Scientist: A lone tryptophan sits on a loop at this site, part of a CheW-like domain-containing protein from Endozoicomonas.

The target sequence is: MSTAHTSPFEALVELDARISQNAFEPPEKQTRVESWNGVGFTLNDQQFAVQIGEVTEILPVPSTTPLPGVHPWAKGVSNVRGRLLPIIDLGEFLGKTRDNRESANRIMIVEQGELSVGLIVDEVQGMVHFSTSQFSDAVPDQLFDEVKPFTVGQYHQDKDYLVFNTQLLVNDSRFLKAAKE

The starting 64-residue minibinder is: SMSIYELYAAYNRAADFVRENPGPEYIDEFIKMLKSLGQEHPDTFSAEDVDRLAKEFLDEVKSR

Predicted starting complex, target first:
């Protein structure tokens, strides 16, 4: 399928535009409504979404070997298909105490340049699809201060999805200082 | 101070080195050695240590 990235929303908008055109002319004029496709995940009982292009893979949390000289939230490395993947507990990075919920946890693999990083999140729900008209750049006042720098807005659909930007995370000065004493 | 990317890049360079010399079956042993040595020196472990330890690990394996 050459249009594997085309969302159902785009297809519906295209059909609607053809029907809505003037009845005196053929309905060939196509209008595309911008869409946003991502992956839904939860962190500390809050619903997030990350754009699909920011996550390359989702895996169960792999066996991880702790390494010295890093903050506790930098859990260590995992040997994934012969490459060492750094494993970061996103909840711990954001200052949250993790409960024993390991069965639902997943890593989301994010790439920046040549480096891949596995981010532990509480749960992944799978693909989400929004119209850009559902977007608001306001975030709830009650959102934890620690996650606000990485939250760029929200989509309002069946529930509210806080949009998480992984590039803001992986370029954050505190995230970058994993190697300490 | 060293960034997380510099540290994990060093880990991956060292793992690539160990994969080629003495071989990929030694990667997990190498990682365990890094953990053990870092527990002995938790305040001073650096990316340069990781690179150096990969070479020392190869020398140790060759002496077996």
């Amino acid at each position: 399928m050459s249009t594997a990235h085309t969302s159902p929303f785009e297809a519906l908008v295209e059909l609607d535009a053809r029907i809505s055109q003037n009845a005196f002319e053929p309905p060939e004029k196509q209008t595309r409504v911008e869409s946003w496709n991502g992956v839904g995940f939860t962190l500390n009982d809050q619903q997030f979404a990350v754009q699909i292009g920011e996550v390359t893979e989702i895996l169960p949390v792999p066996s991880t070997t702790p390494l010295p000289g890093v903050h506790p939230w930098a859990k260590g490395v995992s040997n994934v298909r012969g490459r060492l993947l750094p494993i970061i507990d996103l909840g711990e990075f954001l200052g949250k105490t993790r409960d024993n919920r390991e069965s639902a946890n997943r890593i989301m693999i994010v790439e920046q340049g040549e480096l891949s990083v596995g981010l532990i999140v509480d749960e992944v729900q799978g693909m989400v699809h929004f119209s850009t008209s559902q977007f608001s750049d306001a975030v709830p006042d009650q959102l934890f201060d620690e996650v606000k720098p990485f939250t760029v807005g929200q989509y309002h659909q069946d529930k509210d999805y806080l949009v998480f930007n992984t590039q803001l995370l992986v370029n954050d000065s505190r995230f970058l200082k994993a190697a300490k004493e | 101070s060293m960034s997380i990317y510099e540290l994990y890049a060093a880990y991956n360079r060292a793992a690539d080195f160990v994969r080629e010399n003495p071989g990929p079956e030694y990667i997990d042993e190498f990682i365990k050695m890094l953990k053990s040595l870092g527990q002995e020196h938790p305040d001073t472990f650096s990316a340069e240590d990781v690179d150096r330890l990969a070479k020392e690990f190869l020398d140790e394996v060759k002496s077996r």

Colleague: All the structures and binding effects we discuss are inferred by computation, not observed. Substitutions are always in the binder, and residues numbered 65 or higher belong to the target. The starting design has no reliable docked position, so its contacts are unknown.

Scientist: The first round makes Y5W in the first helix, K35L in the second and D43T in a loop. Does the modelled complex tighten or loosen?

Colleague: It loosens. The binder still has no dependable placement, so contacts cannot explain why.

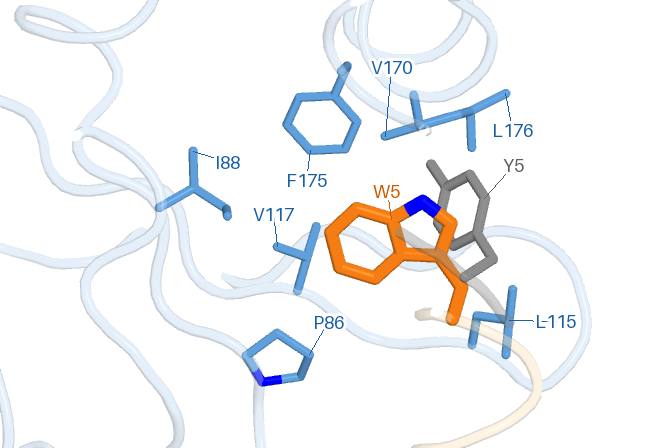
Y5W near target P86, I88 and F175, with the old side chain gray, the new one orange and target residues blue. Here and below, any dashes link polar atoms that lie close in one sampled model; only those that persist from model to model count as bonds in the text.

Scientist: Back to the start, then. Does I4T, in the first helix, undermine predicted binding?

Colleague: No, it keeps pace. The smaller, polar side chain leaves the placement unresolved, and we keep the starting design.

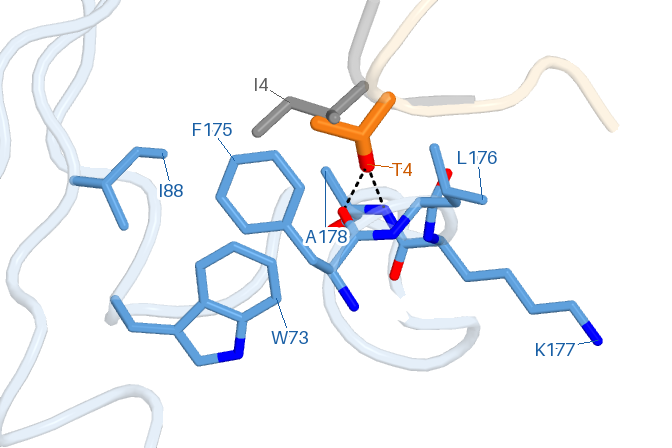
I4T with target W73, I88 and F175.

Scientist: Take N12Q and I31L in the helices, with P42K in the loop. Is the predicted effect on affinity positive, negative or null?

Colleague: Negative. With no trustworthy interface before or after, the cause is unclear.

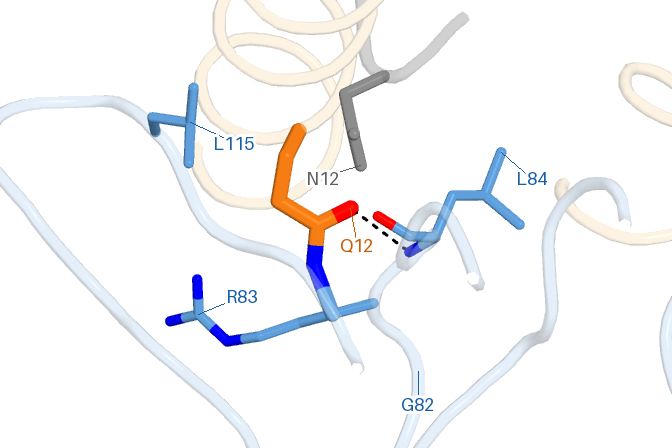
N12Q with target R83, L84 and L115.

Scientist: True or false: Y8I and Q39E in the helices, plus F45W in the loop, strengthen modelled binding.

Colleague: False; it is essentially unchanged. The binder remains unplaced, and none is kept.

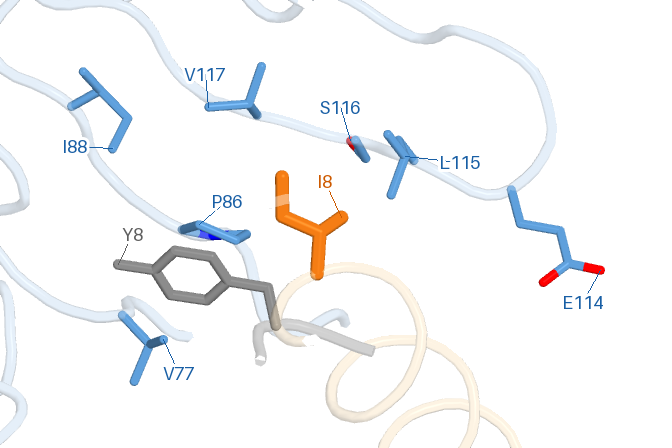
Y8I with target P86, I88 and V117.

Scientist: Would Y5A, Y11R and A15M, all in the first helix, hurt the predicted grip?

Colleague: Yes, they would weaken it. Losing two aromatic rings may remove useful packing surface, but there is no credible complex to check that against.

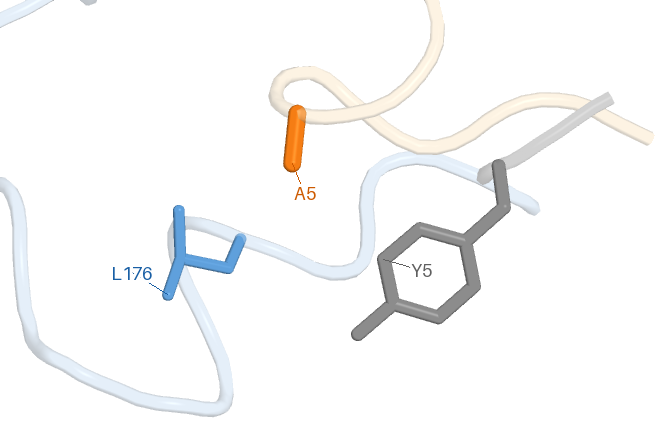
Y5A by target L176, with the old binder overlaid on the new pose.

Scientist: In the same helix, do Y5K, L7F and A15D tighten or loosen the modelled complex?

Colleague: They tighten it, and a defined interface appears. K5 hydrogen-bonds to N171 and rests against L176. D15 lies against R83 and L84, hydrogen-bonding to the L84 backbone, while F7 has no consistent partner. Polar anchors at two points may position the helix, though credit cannot be divided. This becomes the best design so far.

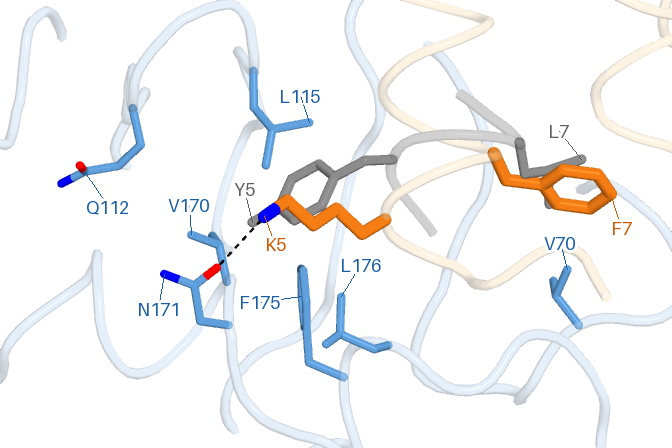
Y5K and L7F with target V70, N171 and L176.

Scientist: On that design, Y8 contacts P86, I88, L115 and V117. Does Y8I alone undermine the predicted binding?

Colleague: No, it builds on it greatly. I8 keeps those partners and adds V170. Elsewhere, I4 reaches F93, F7 reaches P86, and K5 trades L176 for L115. A compact hydrocarbon probably fits this greasy patch better than tyrosine, letting the helix settle. Y8I gave no gain earlier in different company, so context seems to matter. We carry it forward.

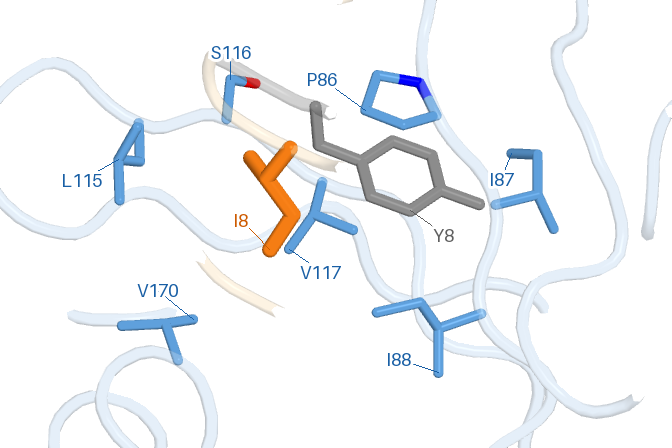
Y8I with target P86, I88, L115, V117 and V170.

Scientist: Now F7 touches V70, A74 and P86; D15 has a salt bridge to R83; and I27, in the second helix, meets N79 and L84. What is the predicted effect of F7L, D15N and I27L?

Colleague: Negative. L7 only grazes V70, N15 keeps the backbone hydrogen bond but loses the salt bridge, and I4 leaves F93. L27 adds G82 and R83, and R19 bonds to the G82 backbone, but these apparently cannot offset the lost ring and charge.

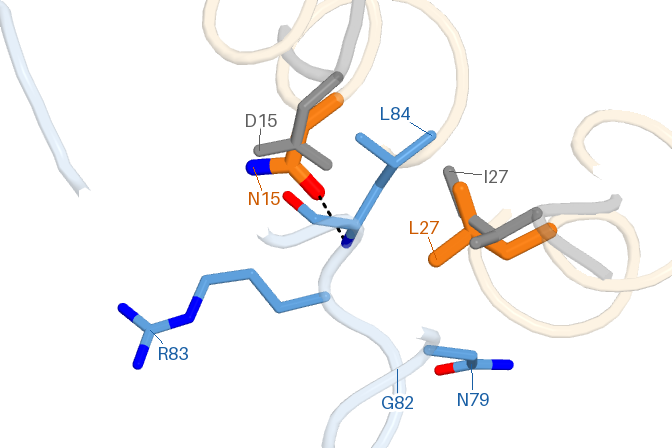
I27L and D15N with target N79, G82, R83 and L84.

Scientist: L34, in the second helix, only brushes L67 and L84. True or false: L34V strengthens predicted binding.

Colleague: False; it gets much weaker, and the binder loses its defined position. Such light contacts hardly explain that. Perhaps leucine supports the binder's own core, where valine is shorter and less suited to a helix.

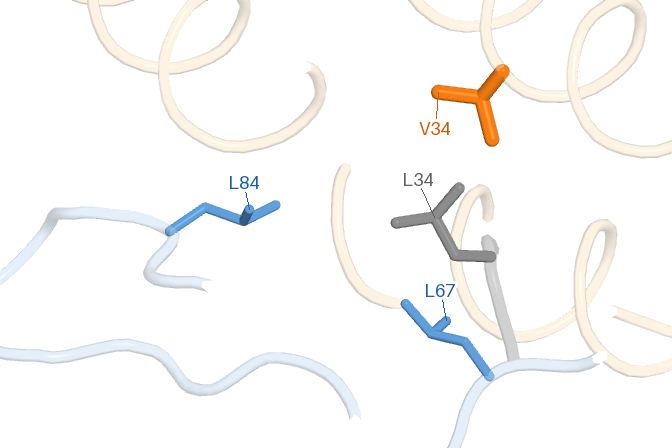
L34V overlaid on the earlier pose, with target L67 and L84.

Scientist: F7 lies against V70, A74 and P86, I8 fills the greasy patch, and D28 hydrogen-bonds to N79. Would F7H, I8V and D28M hurt the modelled grip?

Colleague: Yes, badly, leaving no reliable placement. A more polar ring, a shorter side chain at position 8 and a lost hydrogen-bond partner could each contribute.

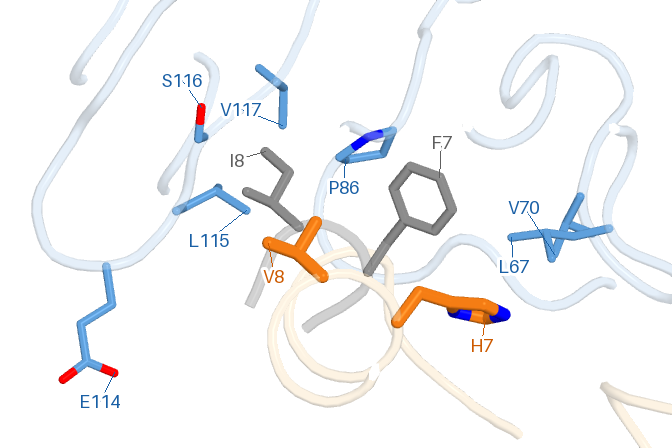
I8V and F7H with target V70, P86, L115 and V117.

Scientist: I4 contacts W73 and F93, while M33 and A47, in the second and third helices, have no steady partners. Do I4P, M33F and A47E tighten or loosen the modelled complex?

Colleague: They loosen it greatly, and the binder shifts. P4 just skims L176, K177 and A178, while F33 and E47 stay off the target. Proline may disturb the start of the helix, though the other two could alter the fold.

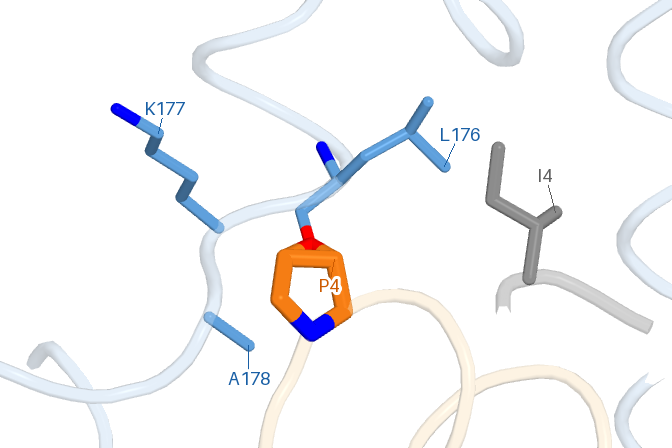
I4P with target L176, K177 and A178, with the old binder overlaid on the new pose.

Scientist: I8 sits among P86, I88, L115, V117 and V170. Does I8Q undermine the best design so far?

Colleague: Yes, predicted binding falls sharply and the docking becomes uncertain. Burying an amide among hydrocarbons probably costs it its water without supplying hydrogen-bond partners.

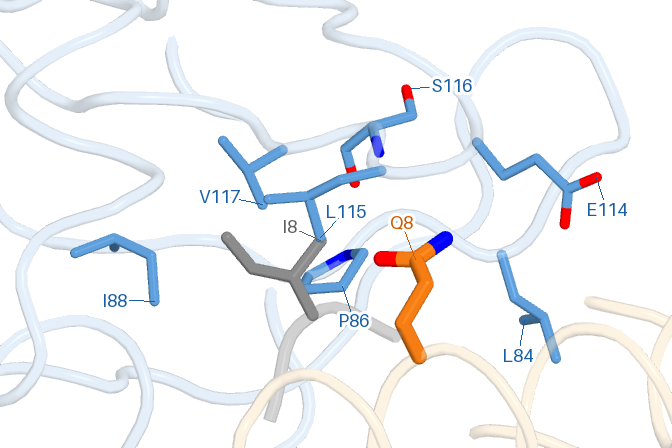
I8Q with target P86, I88, L115 and V117.

Scientist: I4 touches W73 and F93, N12 hydrogen-bonds to the S116 backbone, and P42 makes a backbone hydrogen bond with G69. Are I4L, N12Q and P42K together positive, negative or null for predicted affinity?

Colleague: Strongly negative, with no dependable complex left. Glutamine may overshoot the S116 backbone, and losing proline may relax the loop, but neither is tested alone.

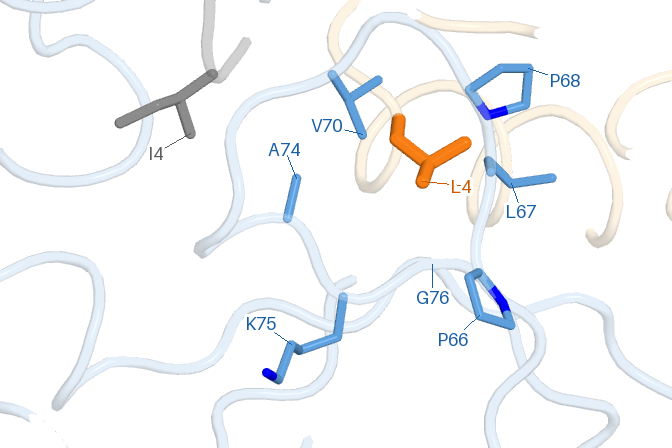
I4L overlaid on the earlier pose, with target L67, V70 and A74.

Scientist: N12 holds S116, D15 holds R83 and L84, and I31 nestles among T65, V77, S78, N79 and L84. True or false: N12Q, D15V and I31L strengthen modelled binding.

Colleague: False; it is far weaker, and the placement dissolves. Valine cannot make aspartate's polar bonds, and leucine branches differently from isoleucine. Every variant containing N12Q has lost ground, but always with other changes aboard.

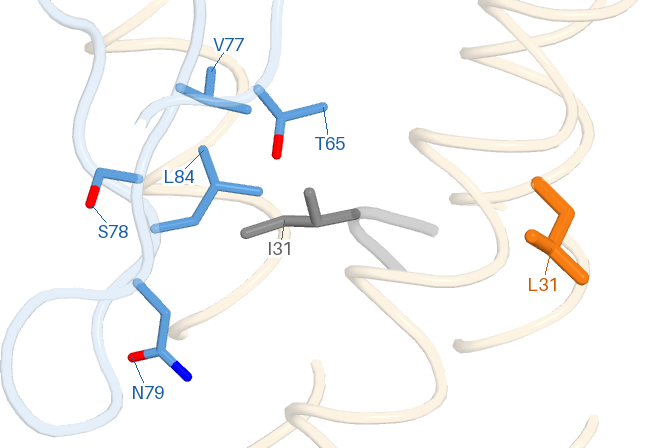
I31L overlaid on the earlier pose, with target T65, V77, N79 and L84.

Scientist: R19 lies against R83 despite their like charges, and I27 and I31 both touch N79 and L84. Would R19K, I27F and I31N hurt the predicted grip?

Colleague: Yes, severely, and no clear interface survives. Lysine retains the repulsion, phenylalanine may crowd the site, and asparagine gives up hydrophobic packing.

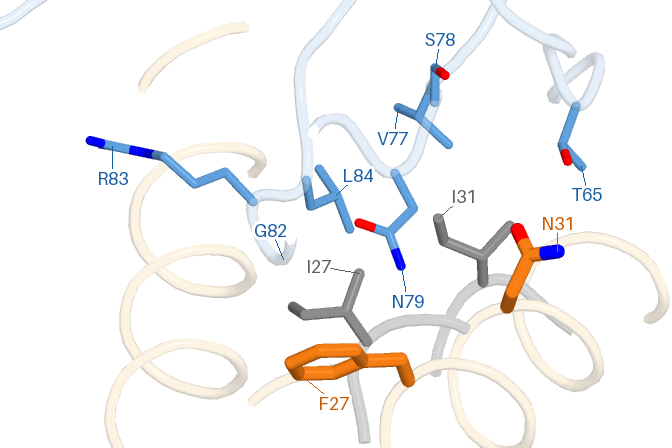
I31N and I27F overlaid on the earlier pose, with target V77, N79 and L84.

Scientist: F30, in the second helix, rests against L84. Does F30W tighten or loosen the modelled complex?

Colleague: It loosens it. W30 makes only glancing contact with L84, suggesting that the larger ring cannot sit where phenylalanine does.

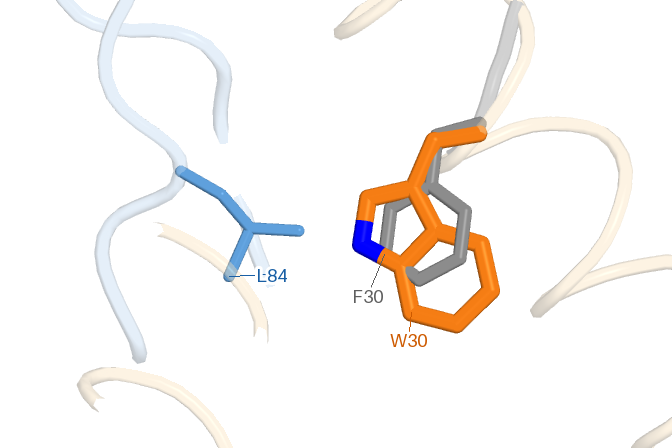
F30W with target L84.

Scientist: I4 contacts W73 and F93, A9 brushes L115, and K32 has no steady partner. Do I4T, A9S and K32E undermine predicted binding?

Colleague: No, they build on it. T4 hydrogen-bonds to W73, nestles against I88 and F175, and makes a backbone hydrogen bond with F175. S9 still only brushes L115, and E32 stays clear. M2 gains a backbone bond to G69, S3 meets K177 and K5 regains L176, although the D15 salt bridge goes.

Threonine plausibly suits this spot by offering both a hydroxyl and a methyl. Still, it made no difference alone on the starting design, and here it is not isolated. All three are carried forward.

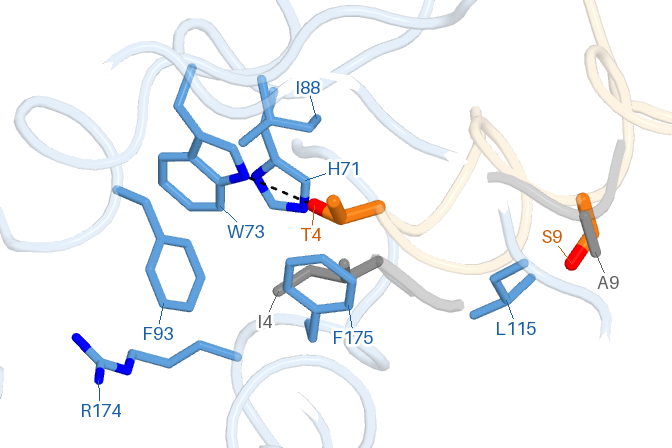
I4T and A9S with target W73, I88, L115 and F175.

Scientist: A14 grazes L84, I27 meets N79 and L84, and D28 hydrogen-bonds to N79. What is the predicted effect of A14W, I27V and D28R?

Colleague: Strongly negative, and the binder can no longer be placed with confidence. Tryptophan may crowd L84, valine offers less surface, and arginine may spoil the bond to N79.

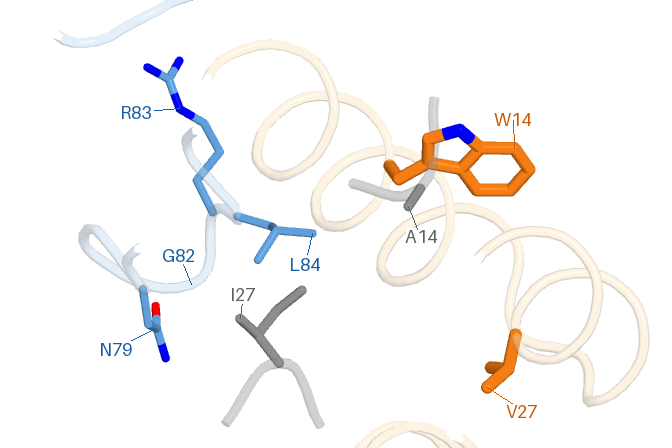
I27V and A14W overlaid on the earlier pose, with target N79, R83 and L84.

Scientist: Which design comes out best overall?

Colleague: The one carrying I4T, Y5K, L7F, Y8I, A9S, A15D and K32E. It is predicted to bind far better than the start, with a confidently modelled interface.

Its sequence is: SMSTKEFISAYNRADDFVRENPGPEYIDEFIEMLKSLGQEHPDTFSAEDVDRLAKEFLDEVKSR

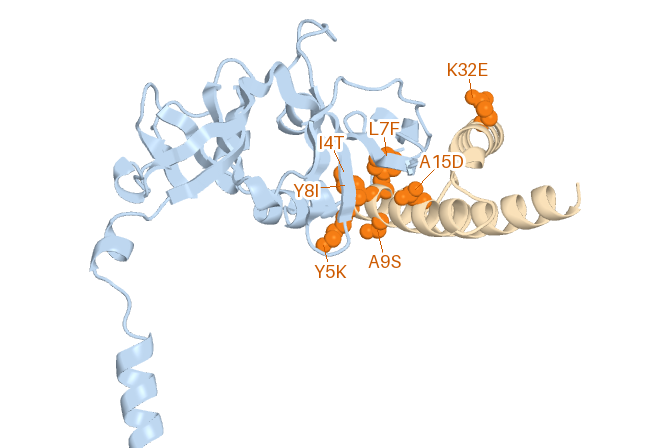
The final complex, with the target pale blue, the binder pale orange and side chains that differ from the start as orange spheres.

Scientist: So what does this target want from a binder?

Colleague: The predictions favor a first helix with a hydrophobic center and polar anchors. The clearest preference is isoleucine at position 8, finally seated against the target's P86, L115, V117 and F175. Beside it, F7 covers the surface around V70 and P86, and Y11 meets L67, V77, L84 and P86. Hydrogen bonds run from T4 to W73, K5 to N171, N12 to the S116 backbone and D15 to the L84 backbone, though these preferences rest on grouped substitutions.

In the second helix, the predictions favor hydrophobic I27, F30 and I31 around the target's L84, with D28 bonding to N79 and leucine retained at 34. Single substitutions argue against tyrosine or glutamine at 8, tryptophan at 30 and valine at 34. More tentatively, avoid proline at 4, lengthening N12, or removing the acidic side chains at 15 and 28.